# Reading a nanobody interface with a cyclophilin-like domain

The target is a cyclophilin-like domain-containing protein. Its binding site combines strands bearing acidic and aromatic side chains with loops that present a proline, a tryptophan and two basic residues.

Target sequence: MTINVYSNGNTIVFKLNESNASKELYAQLPLSIETENFGNNEKIFYPPIKLSIKNTPVANAKAGTLAYYAPWGDVVMFYKDFGSVRGLYELGSVVSGSENIKNIFGKIEIKKGKL

The binder is a 123-residue nanobody whose binding loops are called CDR1, CDR2 and CDR3. Numbering is sequential along each chain and follows no antibody scheme.

Starting sequence: EVQLVESGGGLVQPGGSLRLSCAASGFTSSEAFMSWVRQAPGKGLEWVATINSDSSYIDYVDSVQGRFTISRDNAKKSLYLQMNSLRAEDTAVYYCARTKSREYSNLELIDKRGQGTLVTVSS

A model of the two together, with the target as the first chain:
Amino acid sequence: MTINVYSNGNTIVFKLNESNASKELYAQLPLSIETENFGNNEKIFYPPIKLSIKNTPVANAKAGTLAYYAPWGDVVMFYKDFGSVRGLYELGSVVSGSENIKNIFGKIEIKKGKL
Amino acid sequence: EVQLVESGGGLVQPGGSLRLSCAASGFTSSEAFMSWVRQAPGKGLEWVATINSDSSYIDYVDSVQGRFTISRDNAKKSLYLQMNSLRAEDTAVYYCARTKSREYSNLELIDKRGQGTLVTVSS
Repeated sequence: MTINVYSNGNTIVFKLNESNASKELYAQLPLSIETENFGNNEKIFYPPIKLSIKNTPVANAKAGTLAYYAPWGDVVMFYKDFGSVRGLYELGSVVSGSENIKNIFGKIEIKKGKL
Repeated sequence: EVQLVESGGGLVQPGGSLRLSCAASGFTSSEAFMSWVRQAPGKGLEWVATINSDSSYIDYVDSVQGRFTISRDNAKKSLYLQMNSLRAEDTAVYYCARTKSREYSNLELIDKRGQGTLVTVSS
């Protein structure tokens, strides 16, 4: 499963793992949704339906990791290395457009990938 | 401004149960994590459990998983810890704690805690 993130004329592609949380995110697409900055390493959004973390691996986040922070219910696009905290789960990683993650702002479009 | 007051501690036999309460006052943020932490005699502080603002996310230290239940009642500004199947190793002073940090189990980032309530598990 892949997802395409469209932001300000750029496309970023993430490959999703086979986790329950990833399948639940995929099932909510397409989305048109506001993003927020968090810290100096994250772009985040809140899917309209919180994800189940059943069978979802804990994250060890690096630049390009797509993750879910269950305590807040936000999906996280990392553009710098971070590591692990309790409550942070991995959804996948970037396969194209990694340099554009740091430039995401405002409303984005998220769609199911072709491949 | 924020005050946290724990109650419900006492002496209980192994296998017994207790319910701890925490009354919060001056609490204005709905985004804060609420936690229970404990300190056994002569030992350091240990994170026990955390609940988020709407009770949709709950986490426990492995040693209490399946025996303890954290809950909160936002209308009463109260936090609870139901402790079942108590063991001697659960003997500690229990503290109610608040943190705004994502690292909710990092004890160095607790911004408020109460004075504690003593739980003694002994035959």

All structures and binding effects described here are computed, and none are measured. Each variant is built on and compared with the current lead, the best design so far.

## The CDR2 and CDR1 loops

Does p.Tyr57Gly hurt binding to the target?

Result: Yes, predicted binding suffers badly. In the current lead, CDR2 Tyr57 rests against target Ala70, Pro71 and Gly87. Glycine has no side chain to cover that surface and also loosens the backbone, either of which may explain why the variant cannot be placed reliably on the target.

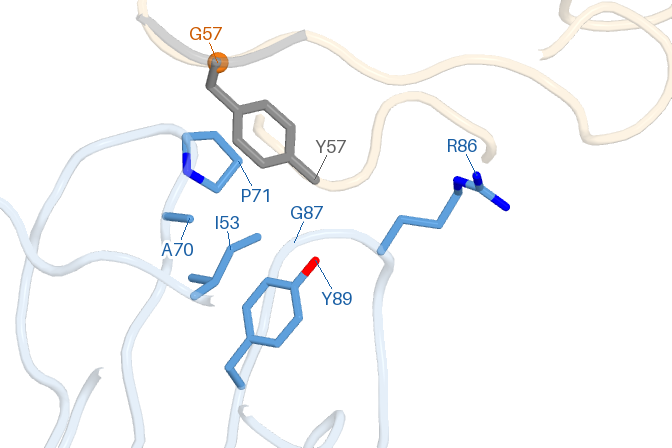
The p.Tyr57Gly variant is laid onto the lead's pose, with the old residue in gray, the new in orange and target residues, including Ala70, Pro71 and Gly87, in blue. These views use one predicted model apiece and draw its polar contacts as dashes; the text counts only contacts that most of the models share.

What happens to binding in the p.Ala32Ser variant?

Result: It is predicted to stay about the same. Neither alanine nor serine at this CDR1 position keeps a steady contact with the target, so the added hydroxyl seems to have little to offer. Ala32 stays.

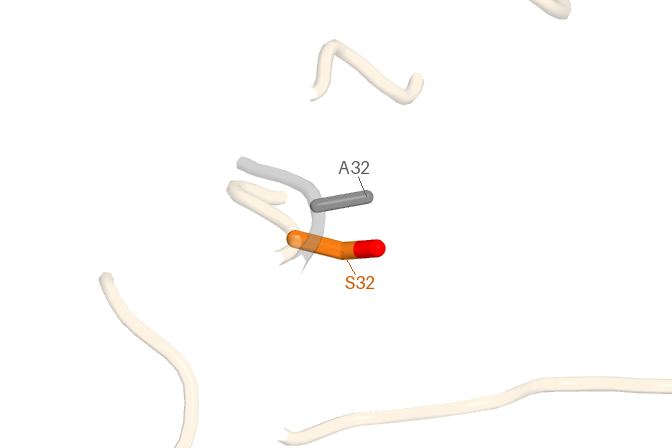
The p.Ala32Ser mutation is shown with no target residue close enough to draw.

Would p.Tyr57Leu make a stronger or a weaker candidate?

Result: Much weaker, by prediction. Leucine is hydrophobic, but it yields no dependable model of the complex. The patch formed by target Ala70, Pro71 and Gly87 may suit a flat ring better than a branched chain.

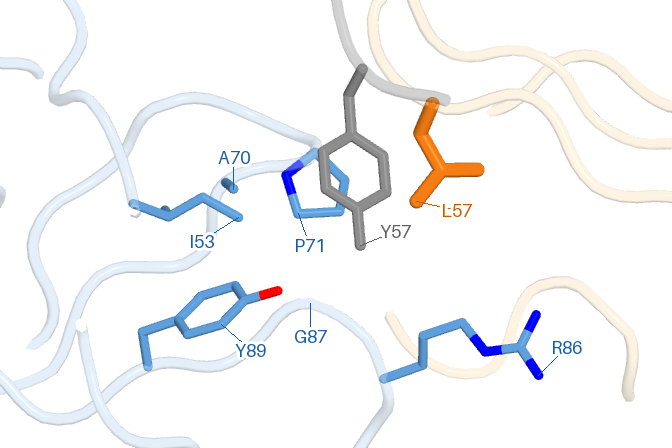
The p.Tyr57Leu mutation is shown with target Ala70, Pro71 and Gly87.

How does p.Asp54His affect the thermodynamic favorability of binding?

Result: Computed favorability falls sharply. CDR2 Asp54 forms a salt bridge, a pairing of opposite charges, with target Lys50. Histidine is bulkier and mostly neutral, so it probably gives up that attraction, and the variant's bound position is uncertain.

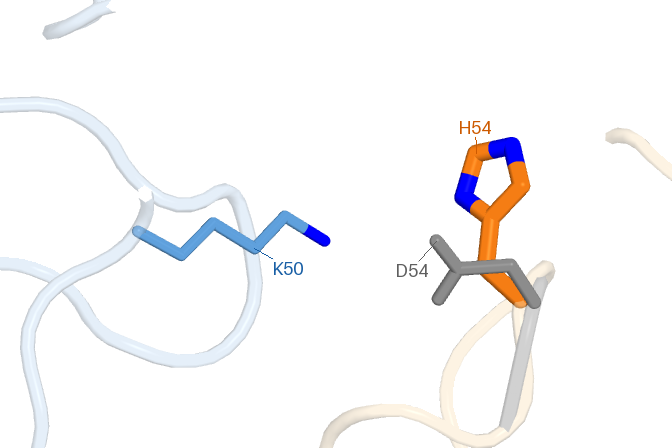
The p.Asp54His variant is laid onto the lead's pose beside target Lys50.

## CDR3 and CDR2 across the target's strands and loops

Is p.Arg102Phe harmful to binding?

Result: Yes, modelled binding is far worse. CDR3 Arg102 lies against target Phe38, Tyr69 and Trp72, forms salt bridges with Glu42 and Asp74, and makes a backbone hydrogen bond to Tyr69. Phenylalanine might suit the aromatic neighbors, but it cannot pair with the acids, and no convincing complex emerges.

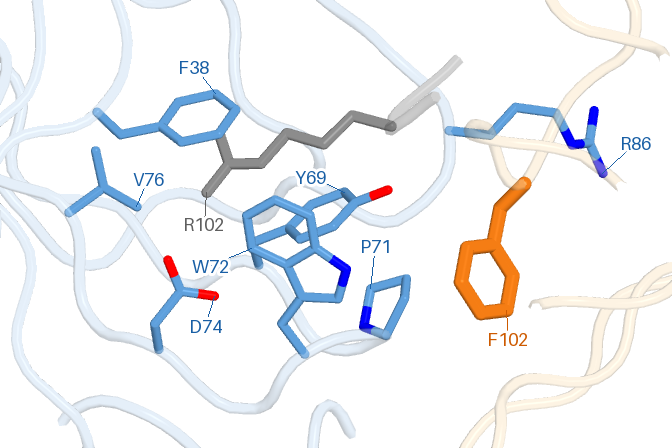
The p.Arg102Phe variant is laid onto the lead's pose among target Phe38, Tyr69, Trp72 and Asp74.

What becomes of binding with p.Asp59Glu?

Result: It is expected to go down. CDR2 Asp59 forms a salt bridge with target Arg86, which also touches the binder's framework at Trp47 and Tyr60. Glutamate keeps the charge, yet leaves the binding arrangement in doubt. Its extra methylene group may be too much for this closely surrounded arginine.

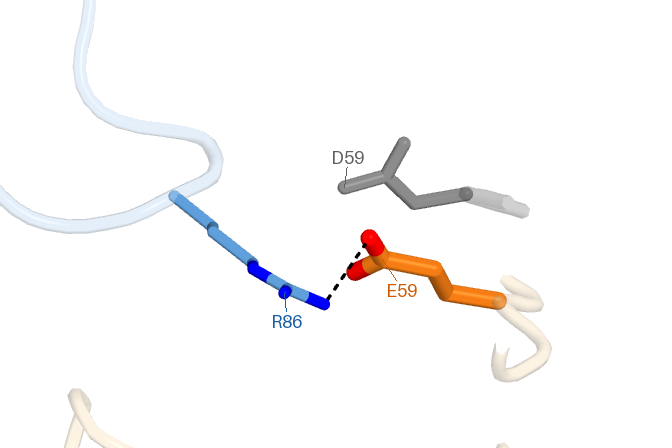
The p.Asp59Glu mutation is shown beside target Arg86.

Is the p.Arg102Val variant a stronger or a weaker candidate?

Result: Far weaker, the prediction says. Short, uncharged valine cannot reproduce arginine's salt bridges to target Glu42 and Asp74, and it probably reaches less of the aromatic surface. The variant has no reliable placement.

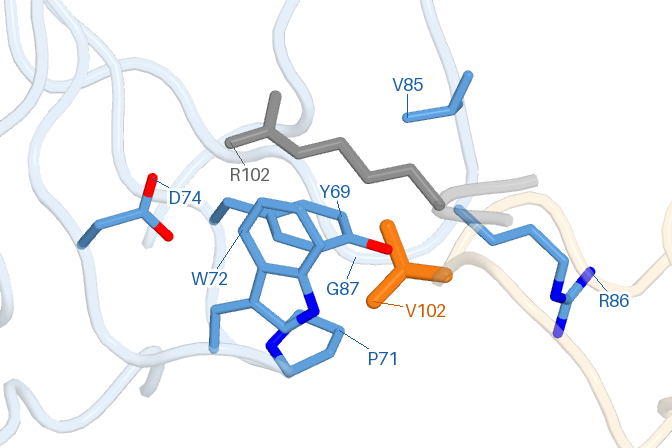
The p.Arg102Val variant is laid onto the lead's pose near target Tyr69, Trp72 and Asp74.

How does the favorability of binding respond to p.Tyr57Val?

Result: It is computed to go down, though less than with glycine or leucine. The ring that covers target Ala70, Pro71 and Gly87 is again missing, and the complex is uncertain. The contacts do not explain why valine costs less.

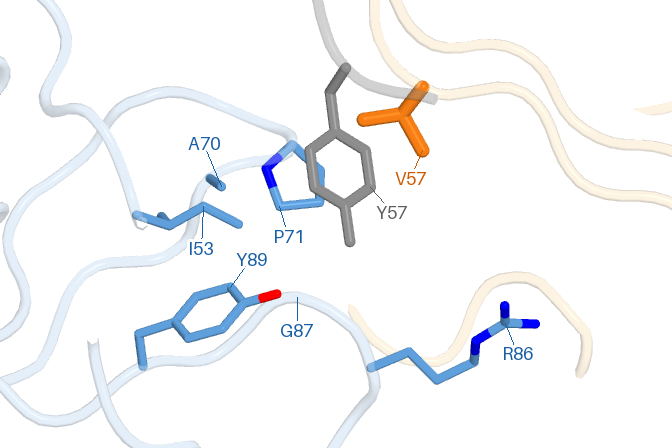
The p.Tyr57Val mutation is shown with target Ala70, Pro71 and Gly87.

Does binding suffer with p.Arg102Gly?

Result: Yes, the predicted loss is large. Glycine removes the whole side chain that engages the target's acids and aromatic rings. A backbone hydrogen bond to target Tyr69 remains possible in principle, but there is no trustworthy structure to show it.

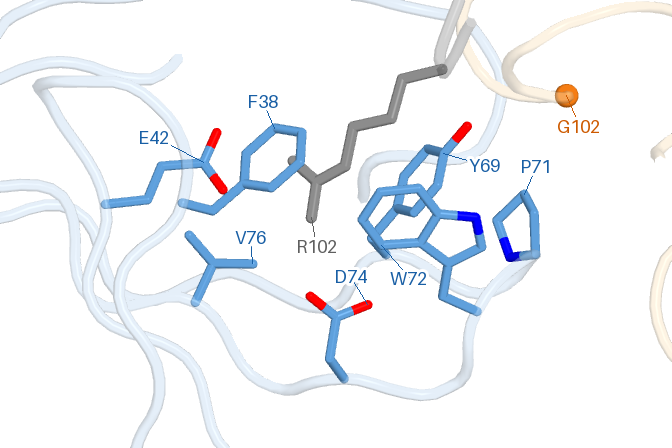
The p.Arg102Gly variant is laid onto the lead's pose near target Phe38, Glu42, Tyr69, Trp72 and Asp74.

What happens to binding in the p.Tyr104Met variant?

Result: It is predicted to drop. CDR3 Tyr104 leans on target Pro71 and Arg86, and aromatic rings often stack well against both proline and arginine. Flexible methionine lacks that flat face, which may be why it gives no well-defined complex.

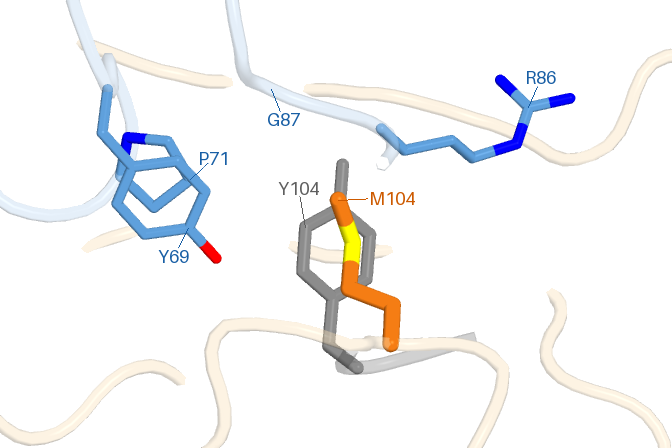
The p.Tyr104Met mutation is shown with target Tyr69, Pro71, Arg86 and Gly87.

Would p.Asp59Arg strengthen or weaken the candidate?

Result: It weakens modelled binding greatly. The mutation replaces the acidic partner of target Arg86 with a long, positive side chain. Repulsion and crowding are plausible causes, although the variant's position is too uncertain to confirm either.

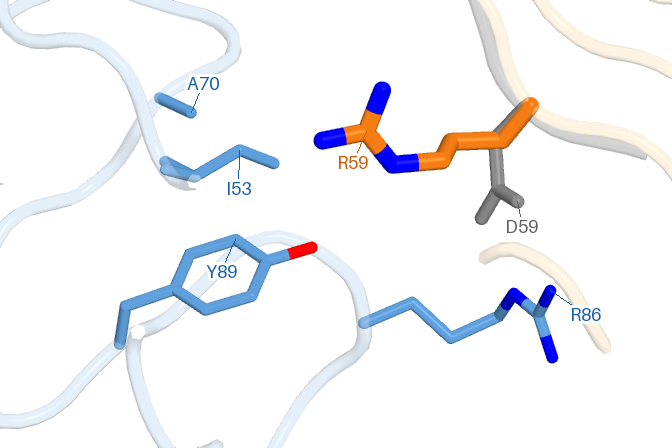
The p.Asp59Arg variant is laid onto the lead's pose near target Ile53, Ala70, Arg86 and Tyr89.

## Around target Lys50, Pro71 and Val85

How is the favorability of binding affected by p.Ser56Asp?

Result: Computed favorability goes up. CDR2 Ser56 makes a hydrogen bond to target Lys50, and aspartate turns that contact into a salt bridge. The lysine now has two acidic partners, binder Asp54 and Asp56, which probably accounts for the gain. This variant becomes the current lead.

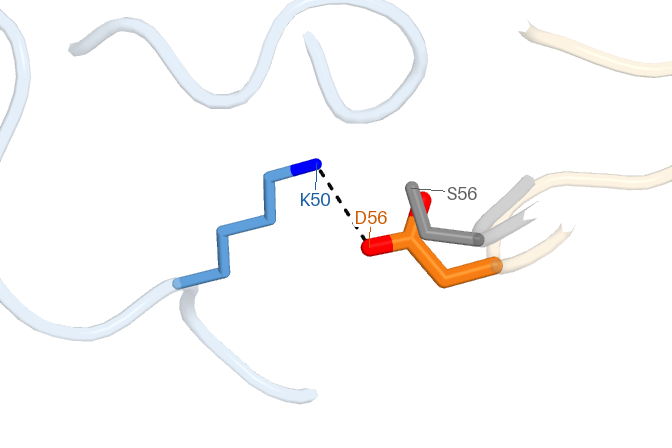
The p.Ser56Asp mutation is shown beside target Lys50.

Does adding p.Phe33Leu hurt binding?

Result: No, it is predicted to help a great deal. CDR1 Phe33 touches target Pro71 and Trp72, whereas leucine touches only Pro71. Meanwhile binder Asn52, already hydrogen-bonded to that proline's backbone, now packs against it too. The smaller side chain may let the loops settle more snugly. The mutation joins Asp56 in the current lead.

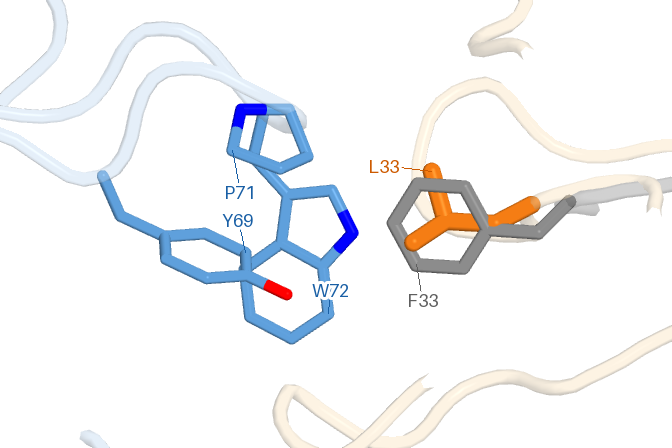
The p.Phe33Leu mutation is shown with target Tyr69, Pro71 and Trp72.

What does p.Glu103Asp do to binding?

Result: Binding is expected to rise. Both acids at this CDR3 position sit against target Val85, so the contacts offer no clear explanation. A shorter side chain may lose less freedom on binding. Asp103 is carried forward with Leu33 and Asp56.

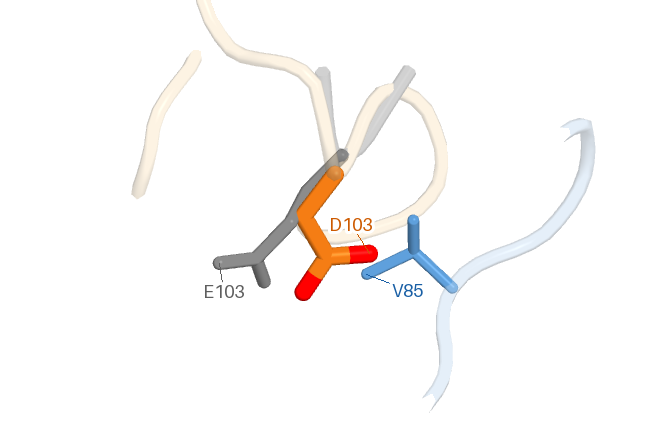
The p.Glu103Asp mutation is shown beside target Val85.

Would the p.Tyr104Thr variant be a stronger or a weaker candidate?

Result: Much weaker, as modelled. Tyrosine's packing against target Pro71 and Arg86 disappears, and threonine only grazes target Tyr69. Together with the methionine variant, this suggests that the position needs the reach and broad face of a ring.

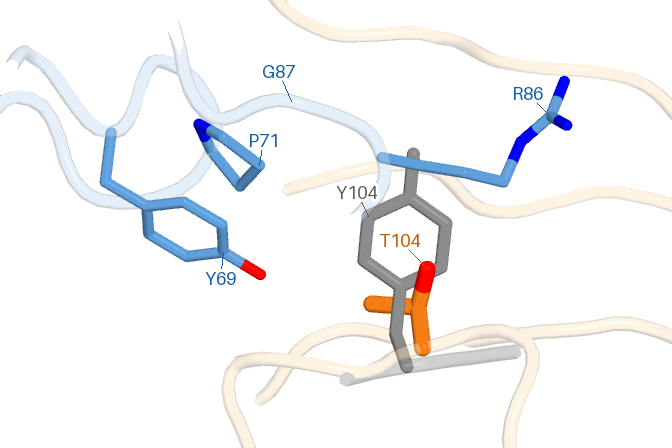
The p.Tyr104Thr mutation is shown with target Tyr69, Pro71, Arg86 and Gly87.

## Around target Trp72

How does p.Arg102Leu change the favorability of binding?

Result: Computed favorability goes down. Leucine keeps the current lead's contacts with target Phe38, Tyr69, Trp72 and Phe82, as well as the backbone hydrogen bond to Tyr69. It loses the packing against target Glu42 and the salt bridges to Glu42 and Asp74. Covering the aromatic surface thus appears to be only part of arginine's job.

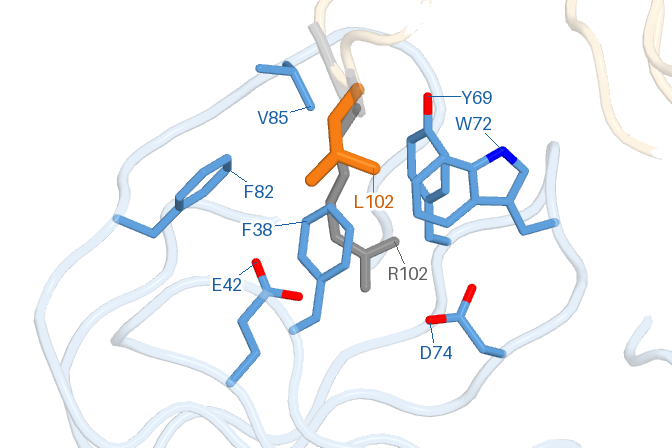
The p.Arg102Leu mutation is shown among target Phe38, Glu42, Tyr69, Trp72, Asp74 and Phe82.

Does p.Glu31Asn hurt binding to the target?

Result: No, it is predicted to be essentially neutral. CDR1 Glu31 sits near the like charge of target Glu36, and asparagine removes that pairing without evident benefit. Both residues rest on target Trp72 and make a backbone hydrogen bond to it, which may matter more than charge here. Glu31 stays.

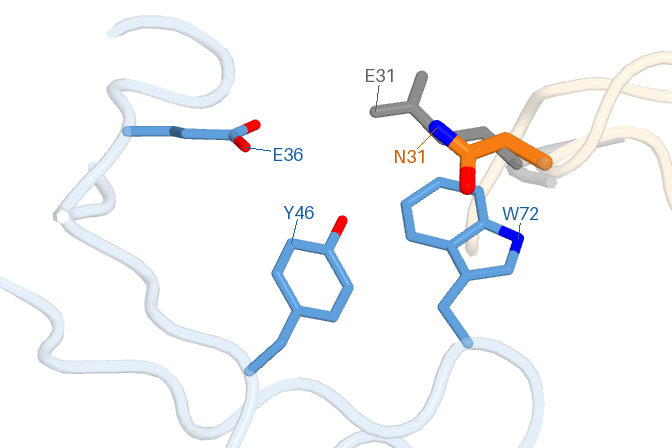
The p.Glu31Asn mutation is shown with target Glu36, Tyr46 and Trp72.

## The whole interface

The best design of the series is p.Phe33Leu + p.Ser56Asp + p.Glu103Asp. Its predicted binding is far better than that of the start, and its interface is modelled with confidence.

Final sequence: EVQLVESGGGLVQPGGSLRLSCAASGFTSSEALMSWVRQAPGKGLEWVATINSDSDYIDYVDSVQGRFTISRDNAKKSLYLQMNSLRAEDTAVYYCARTKSRDYSNLELIDKRGQGTLVTVSS

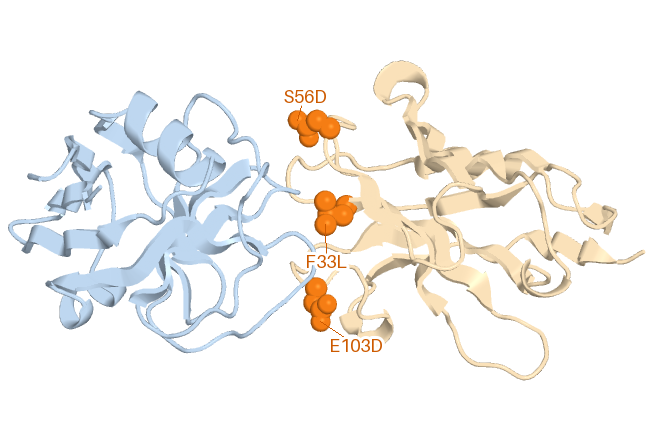
The whole final complex shows the target in pale blue, the binder in pale orange and the side chains that differ from the start as orange spheres.

The predictions favor a binder that answers the target's charges. Arginine at binder position 102 pairs with target Glu42 and Asp74 while lying among aromatic rings. Aspartates at binder positions 54 and 56 share target Lys50, and another at 59 meets target Arg86.

Around target Pro71, they favor tyrosines at binder positions 57 and 104 and leucine over phenylalanine at 33, with Asn52 alongside. Aspartate is preferred to glutamate at 103, while positions 31 and 32 tolerate the mutations tried.

The changes to avoid, by these predictions, are uncharged replacements for binder Arg102, non-aromatic residues at 57 or 104, histidine at 54, and either a longer acid or a positive charge at 59.